# Swapping residues on an antibody against ribosomal protein uL22

The target is uL22 from Leptospirillum, a protein of the large ribosomal subunit. The site spans a helix, nearby strands and loops, and is rich in arginine and lysine. The binder is an antibody Fv.

Target sequence: MASAIAKNRYIRISPRKVRYVANAIRGKSVLEAMSILEVTTRGATKVVQKTLKSAVSNAIDLKIATPETLHIQEIFVDVGPVAKRIQPRAMGRAYSIKKRTSHLTIIVSN

Starting design: VH: DVQLQESGPGLVKPSQSLSLTCTVTGYSITSDVLWNWIRQFPGNKLEWMGYIDDDGDTYYNPSLKSRISITRDTSKNQFFLQLNSVTTEDTATYYCAIIDGDRNYWGQGTLVTVSA VL: DIVLTQSPTIMSVSPGEKVTLTCSASSSLYYKRLYWYQQKPGSSPKVWIYSASKLASGVPARFSGSGSGTSYSLTISSMEAEDAASYFCLQDDSPPYTFGGGTKLELK

Here is the predicted structure of the unmutated complex.
Amino acid sequence: MASAIAKNRYIRISPRKVRYVANAIRGKSVLEAMSILEVTTRGATKVVQKTLKSAVSNAIDLKIATPETLHIQEIFVDVGPVAKRIQPRAMGRAYSIKKRTSHLTIIVSN
Amino acid sequence: DVQLQESGPGLVKPSQSLSLTCTVTGYSITSDVLWNWIRQFPGNKLEWMGYIDDDGDTYYNPSLKSRISITRDTSKNQFFLQLNSVTTEDTATYYCAIIDGDRNYWGQGTLVTVSA
Amino acid sequence: DIVLTQSPTIMSVSPGEKVTLTCSASSSLYYKRLYWYQQKPGSSPKVWIYSASKLASGVPARFSGSGSGTSYSLTISSMEAEDAASYFCLQDDSPPYTFGGGTKLELK
Repeated sequence: MASAIAKNRYIRISPRKVRYVANAIRGKSVLEAMSILEVTTRGATKVVQKTLKSAVSNAIDLKIATPETLHIQEIFVDVGPVAKRIQPRAMGRAYSIKKRTSHLTIIVSN
Repeated sequence: DVQLQESGPGLVKPSQSLSLTCTVTGYSITSDVLWNWIRQFPGNKLEWMGYIDDDGDTYYNPSLKSRISITRDTSKNQFFLQLNSVTTEDTATYYCAIIDGDRNYWGQGTLVTVSA
Repeated sequence: DIVLTQSPTIMSVSPGEKVTLTCSASSSLYYKRLYWYQQKPGSSPKVWIYSASKLASGVPARFSGSGSGTSYSLTISSMEAEDAASYFCLQDDSPPYTFGGGTKLELK
């Protein structure tokens, strides 16, 4: 019934890319989720791993459970601020490029 | 004006590879969107085939796995579809597209017939 | 894989009637990323609704979208002749992205 939370805000990876990794581990045990992430070769994998490890560490610090008994209660990705950049082009015209950011939340429980 | 245009051979023999090019104008292929290939079979069923993202990472429909490859050439602002070991069941109209909420741009489509 | 089921395959509607098209998902769309596309013969699909309920640019106000979880719908408040087309739903909530089988909407 007890839970621990970790948040990672202003991730410079688009929500779709972070959600791809997050979706693969939603509802899994922490041990199974860690195994899935170890074999995943996506750019967002490291930020999801780091955030999950933080949530597990918070659960240990709160004396809620051992990692063997934890599961991912919630994992979701919110859209963060959009950065706009002007990028020079070989065709002699500059383009405005939108770069999205993400806010990742992971809640683990026993 | 964003335009996507498919090009490639309209006739391919069974067991060979299908190769298509999507030429993009008015939008940079390094933009933070997903660059999709989609096909529509006779009978109008639609199938998402896969995408390549702005970093060059790919994601494929498991139904096509080992047969599909999506690549890009950022200097030409193009991305490509290769489908290996085709059969007559791969006969379809092939589209390239951006699908990102209200940012939704499709090519006109190109019919590829797989026939001996 | 999330299967999208559209039923019926064909629907015939008289001018001025209310139309409701449905799209059922085999599992919940966590972020409600559901699209509706309109397609007429000889043309590529055109986005009509995105994020379940948001109208694409240029779509007449008689169209609306709604839904959550596994159940989504597209509604035309008053059928017009130009609305006769095939309508497909798409989810890009969770890969692999999947389309519904489509509903052909005909004018009676």

Every structure and binding outcome here is computed, and none is measured. Binder residues are labelled VH or VL and numbered sequentially along each chain; residues without a chain label belong to the target.

In the starting model, VH Asp53, Asp54 and Asp55 surround target Lys17, and VH Asp100 pairs with target Arg100. VL Tyr30 and Tyr31 cover the target patch around Arg19, Arg26 and Phe76. Each variant is built on, and compared with, the best design so far: the baseline.

## VH D53E and VL S94W

If the binder takes on VH D53E and VL S94W, the complex is predicted to be far less stable. In the baseline, VH Asp53 rests against Lys17 in a salt bridge, while VL Ser94 only grazes Asn23. The variant has no reliable pose, so its contacts are unknown. Glutamate may put the charge too far out, or tryptophan may be too bulky.

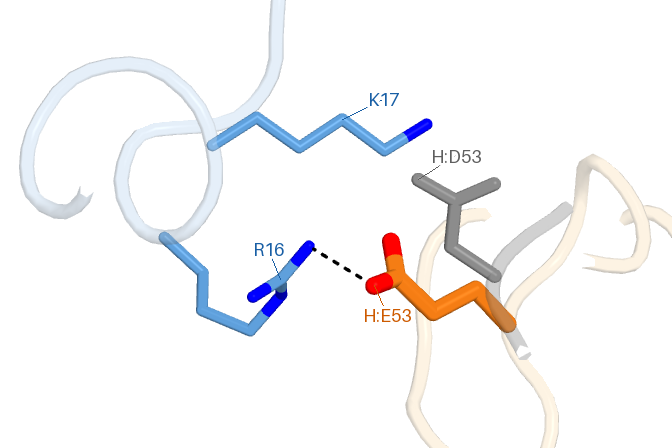
VH D53E beside Arg16 and Lys17, with the old side chain gray, the new one orange and target residues blue. Only one of the repeated predictions is pictured each time, with dashes for its possible hydrogen bonds; only those that persist from model to model count as bonds in the text.

## VH L34I and D100T

For VH L34I with D100T, the predicted effect on binding is strongly unfavorable. VH Leu34 normally lies against Arg16, and VH Asp100 pairs with Arg100. Threonine cannot supply that salt bridge, and isoleucine branches closer to the backbone than leucine. Either could explain why the variant cannot be placed with confidence.

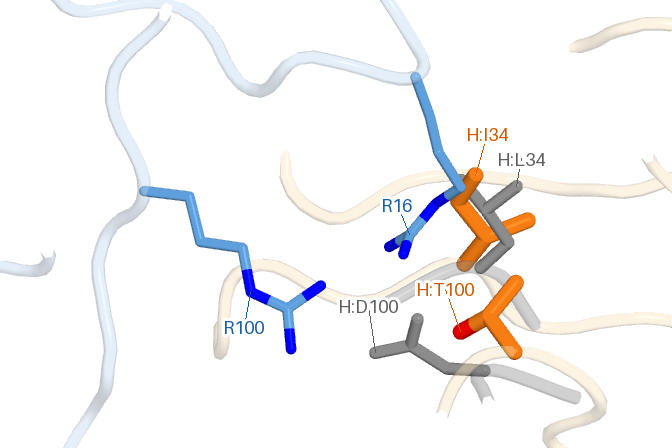
VH L34I and D100T near target Arg16 and Arg100, with the variant laid onto the baseline's pose.

## VH S28D and VL Y31S

The VH S28D, VL Y31S variant falls far short of the baseline in predicted binding, and its position is uncertain. VH Ser28 only brushes Arg89, but VL Tyr31 leans on Arg19 and hydrogen bonds to Arg26 and the backbone of Val77. Serine offers a hydroxyl without the ring or the reach, making the VL swap the likelier cause.

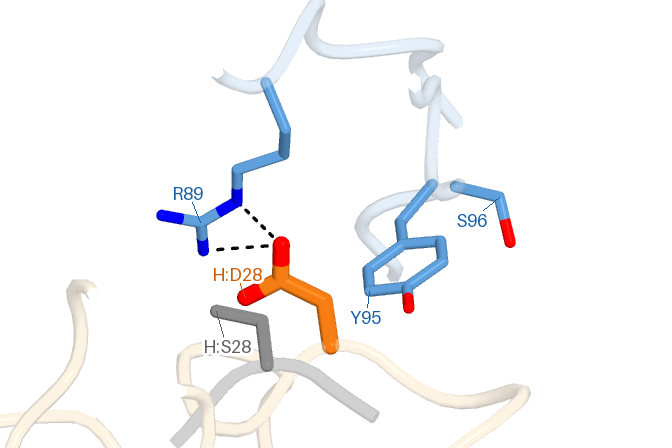
VH S28D near target Arg89, Tyr95 and Ser96.

## VH R103S and VL Y31I

With VH R103S and VL Y31I, modelled binding deteriorates sharply, leaving no trustworthy pose. Removing VH Arg103 should ease repulsion from Lys98 and Arg100. Isoleucine, however, cannot make the side-chain hydrogen bonds of VL Tyr31, and that loss plausibly outweighs any relief.

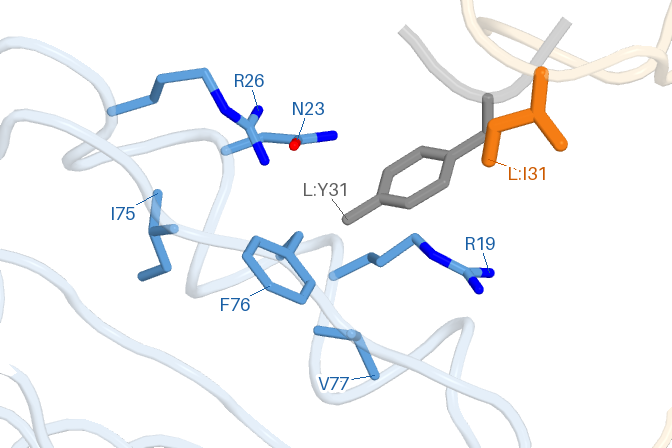
VL Y31I among target Arg19, Arg26, Phe76 and Val77.

## VL R33E and S94N

Given VL R33E and S94N, the complex is expected to be more stable. VL Arg33 holds a positive charge close to Arg19, and glutamate removes that conflict while making only slight contact. VL Asn94 forms a hydrogen bond to Asn23, which serine hardly reaches. Elsewhere, VH Asp32 gains a salt bridge to Arg100.

Both swaps make chemical sense, though their contributions cannot be separated. Both enter the baseline.

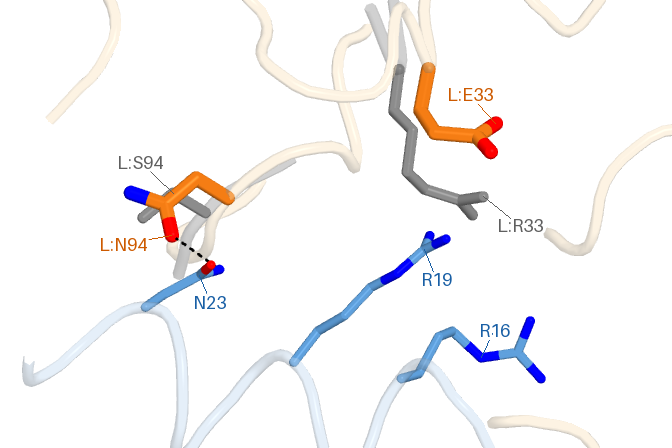
VL R33E and S94N with target Arg16, Arg19 and Asn23.

## VH D100E and R103F

The computed verdict on VH D100E with R103F is neutral. In the current baseline VH Asp100 bridges to both Arg16 and Arg100, whereas glutamate keeps only Arg16. VH Phe103 removes the repulsion near Lys98 and Arg100 but finds no lasting partner. The first VH loop also trades some hydrogen bonds for others. Gains and losses may cancel, and neither swap is kept.

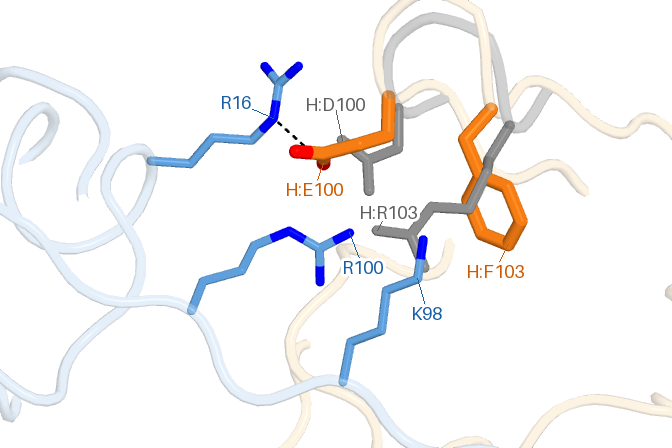
VH D100E and R103F with target Arg16, Lys98 and Arg100.

## VH G26R and S28P

Predicted binding of the VH G26R, S28P variant roughly matches the baseline, which stays. The original residues just skim Ser96 and Tyr95. VH Arg26 makes no steady contact, while VH Pro28 settles against Ile97. VH Thr30 gains a hydrogen bond to Gln87 as VH Ser31 loses one to the Ser96 backbone, apparently an even exchange.

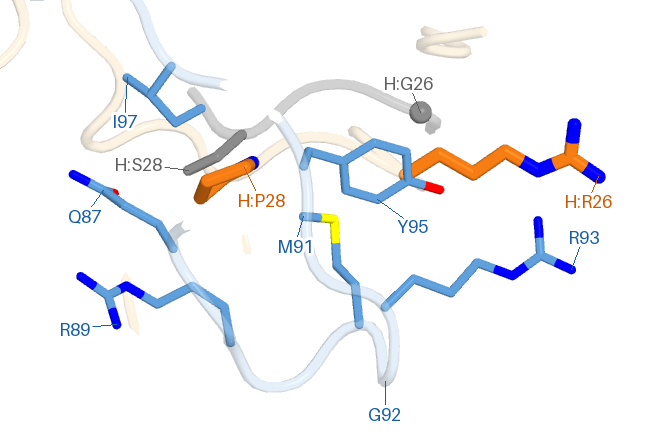
VH G26R and S28P near target Gln87, Arg93, Tyr95 and Ile97.

## VH D54V and D55F

With VH D54V and D55F, predicted binding drops steeply, and no dependable pose emerges. Both aspartates form salt bridges with Lys17, and VH Asp54 also reaches Lys99. Hydrophobic replacements cannot balance those charges, which probably accounts for the loss.

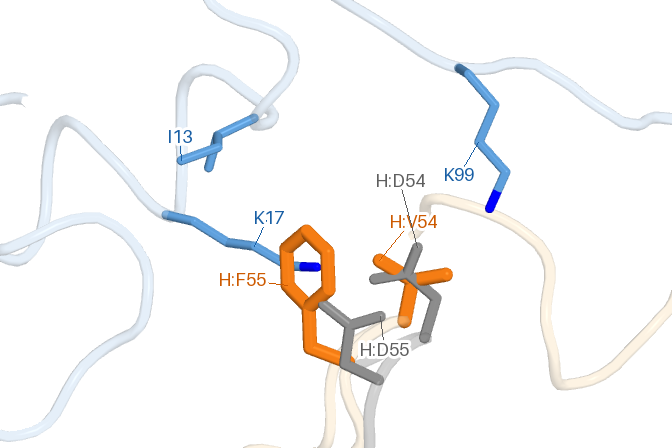
VH D54V and D55F near target Ile13, Lys17 and Lys99, overlaid on the baseline's pose.

## VH Y27V with VL Y31F and P95I

Should the binder acquire VH Y27V with VL Y31F and P95I, the modelled complex becomes far less stable, with no clear arrangement. In the baseline, VH Tyr27 lies on Ser96 and VL Pro95 grazes Tyr20. Phenylalanine at VL 31 keeps a ring for Arg19 and Phe76 but lacks the hydroxyl for Arg26 and Val77. That hydroxyl is a reasonable suspect, though the other swaps could contribute.

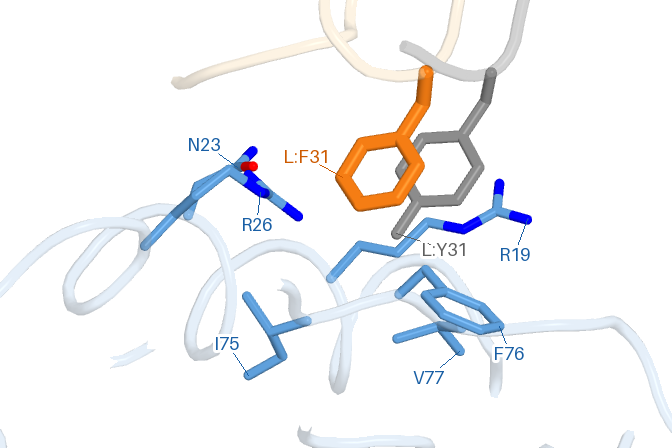
VL Y31F among target Arg19, Arg26, Phe76 and Val77.

## VH G26Y and Y27F

VH G26Y with Y27F comes out neutral for predicted binding. VH Tyr26 reaches Arg93, where glycine only brushes Ser96. VH Phe27 gives up the tyrosine's packing on Ser96 for a light touch on Tyr95. Contact seems to shift along this edge without net benefit, so the baseline stands.

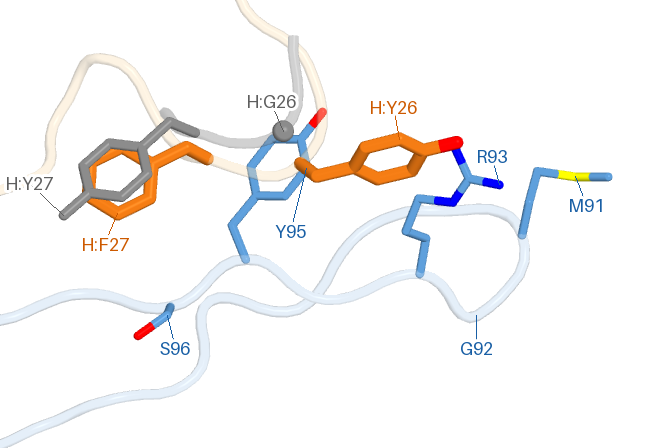
VH G26Y and Y27F near target Arg93, Tyr95 and Ser96.

## VH Y59F and D100E with VL Y31E

The variant carrying VH Y59F, VH D100E and VL Y31E trails the baseline badly in computed binding and cannot be reliably positioned. VH Tyr59 lies against Tyr20 and Arg42, which phenylalanine could probably also do, and VH D100E is tolerated alongside R103F. Suspicion therefore falls on VL Y31E: even among arginines, a negative charge may be no substitute for the tyrosine's ring and hydroxyl.

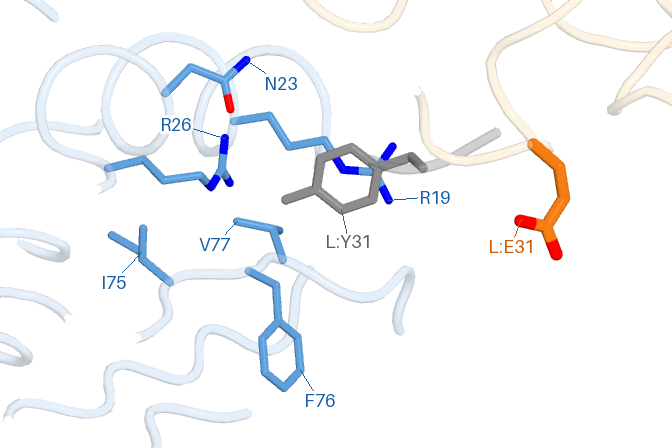
VL Y31E near target Arg19, Arg26, Phe76 and Val77, overlaid on the baseline's pose.

## VH D55P

With VH D55P alone, predicted binding weakens. The salt bridge to Lys17 gives way to a glancing contact, and VH Asp32 loses its salt bridge and backbone hydrogen bond to Arg100. Proline both removes a charge and constrains the loop, so either effect could matter. The aspartate stays.

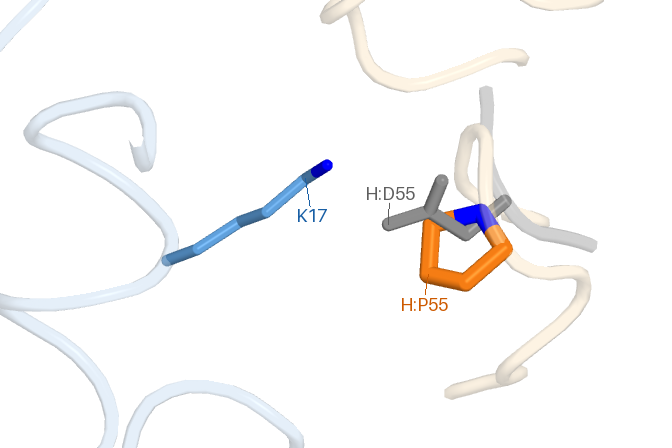
VH D55P beside target Lys17.

## VH D54R and VL E33D

Once the binder carries VH D54R and VL E33D, the complex is expected to be far less stable. No convincing pose is available, but arginine would put a positive charge where VH Asp54 pairs with Lys17 and Lys99. That looks more disruptive than shortening VL Glu33, which scarcely meets Arg19.

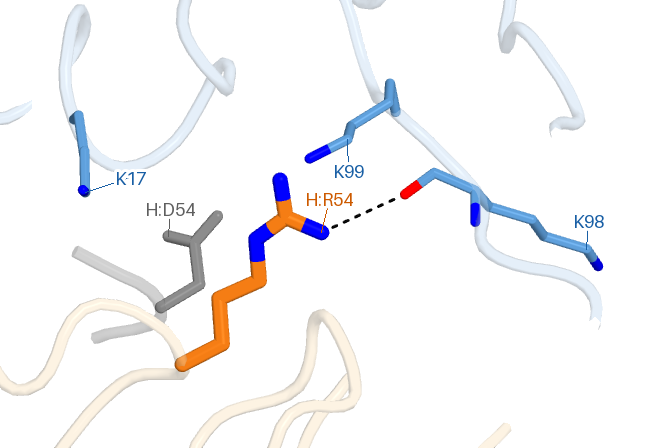
VH D54R near target Lys17, Lys98 and Lys99.

## VH R103L with VL N94S and P95L

The binding prediction for VH R103L with VL N94S and P95L is neutral. VH Leu103 removes the like charge near Lys98 and Arg100, and VL Leu95 sits more fully against Tyr20 than proline does. VL Ser94, however, gives up the hydrogen bond to Asn23. Elsewhere, VH Ser28 gains contacts while VH Asp32 loses its backbone bond to Arg100. These changes may offset one another, and none is kept.

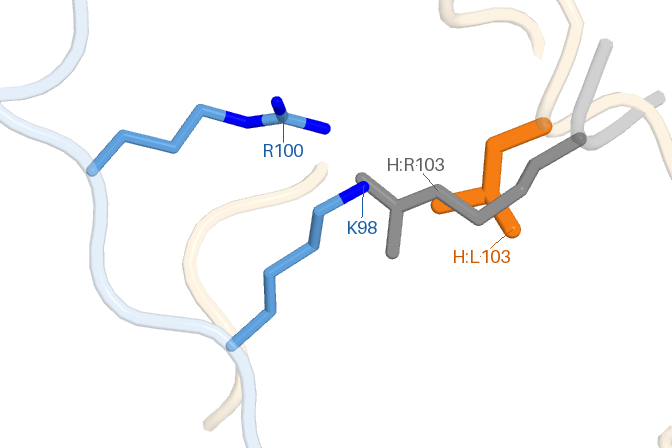
VH R103L beside target Lys98 and Arg100.

## VH L34A

The VH L34A variant outperforms the baseline in predicted binding. Like leucine, alanine touches Arg16, but its neighbors now do more. VH Tyr51 packs against that arginine and hydrogen bonds to it, and VH Asp32 moves its salt bridge from Arg100 to Arg16. VH Ser31 loses its bond to the Ser96 backbone, and VH Arg103 is no longer close to Lys98.

The smaller side chain probably gives Arg16 room to meet polar partners. This swap earns the credit alone and joins the baseline.

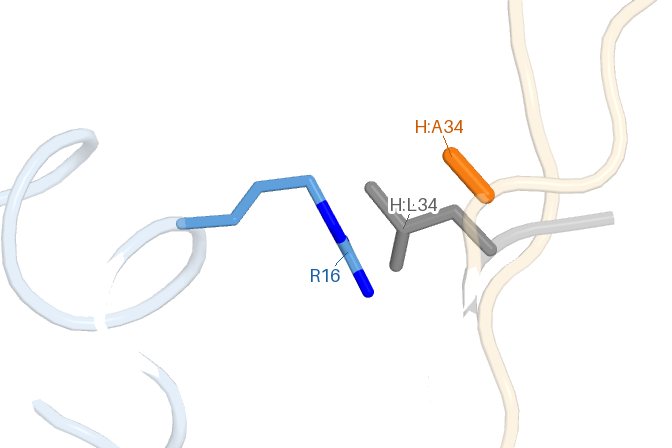
VH L34A beside target Arg16.

## VH D102G with VL Y30L and P95L

With VH D102G, VL Y30L and VL P95L, modelled binding improves. VH position 102 has no steady target contact before or after. VL Leu30 only skims Arg26, Ile75 and Phe76, where tyrosine packs against Arg26 and Phe76. VL Leu95 rests on Tyr20, as proline does in this baseline, and VH Asp53 loses its packing against Lys17. These contacts do not explain the gain, but all three swaps carry forward.

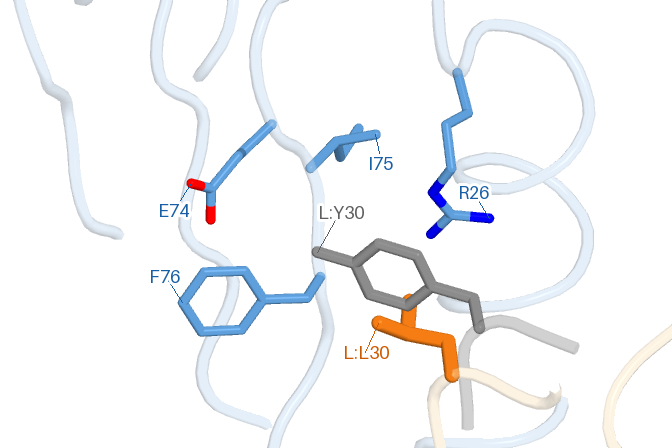
VL Y30L near target Arg26, Glu74, Ile75 and Phe76.

## VH D32W and D54Y

If VH D32W and D54Y are added, the predicted complex is far less stable and its geometry uncertain. The aspartates pair with Arg16 and Lys17, respectively. Aromatic rings can lie against positive side chains, but here they probably cannot repay the lost salt bridges, and their bulk may interfere. The baseline is unchanged.

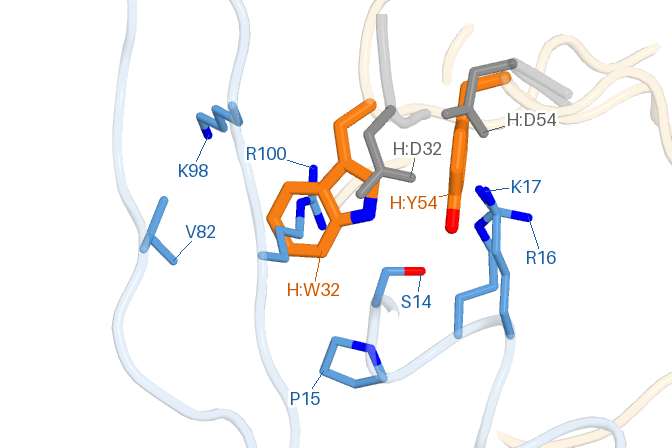
VH D32W and D54Y near target Arg16, Lys17 and Arg100, overlaid on the baseline's pose.

## The resulting design

The best design carries VH L34A and D102G with VL Y30L, R33E, S94N and P95L. Its predicted binding is far better than the starting design's, and its interface is modelled with confidence.

Final design: VH: DVQLQESGPGLVKPSQSLSLTCTVTGYSITSDVAWNWIRQFPGNKLEWMGYIDDDGDTYYNPSLKSRISITRDTSKNQFFLQLNSVTTEDTATYYCAIIDGGRNYWGQGTLVTVSA VL: DIVLTQSPTIMSVSPGEKVTLTCSASSSLLYKELYWYQQKPGSSPKVWIYSASKLASGVPARFSGSGSGTSYSLTISSMEAEDAASYFCLQDDNLPYTFGGGTKLELK

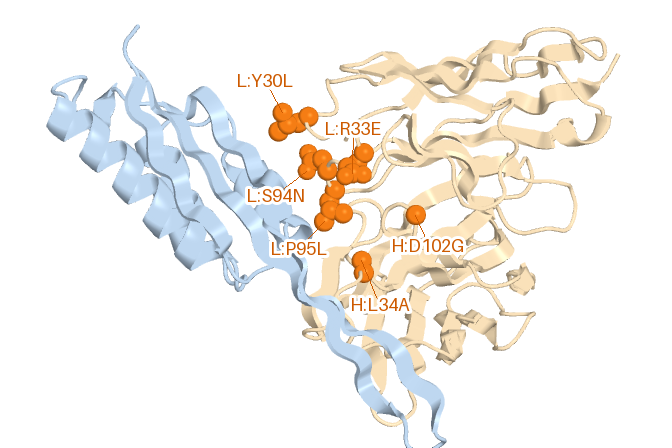
The whole final complex, with the target pale blue, the binder pale orange and side chains that differ from the start as orange spheres.

## What uL22 wants from a binder

The predictions favor acidic side chains facing the target's positive charges: VH Asp32 at Arg16, VH Asp54 and Asp55 at Lys17, and VH Asp100 at Arg100. Around Arg16, they also favor a small residue, alanine, at VH 34, with VH Tyr51 alongside.

Tyrosine appears best suited to VL 31, where it combines packing on Arg19 and Phe76 with hydrogen bonds to Arg26 and the Val77 backbone. Every variant replacing it is predicted to bind far worse, although each includes other swaps. VH Tyr59 and VL Leu95 provide hydrophobic cover for Tyr20. VL Glu33 near Arg19 and VL Asn94 at Asn23 are favored as a pair, and VH Gly102 with VL Leu30 and Leu95 as a group.

Variants at VH 26 show little predicted benefit, and none that removes VH Arg103 comes out ahead. The models argue most strongly against disturbing VL Tyr31 and against trading the aspartates facing Arg16 and Lys17 for hydrophobic, bulky or positive side chains.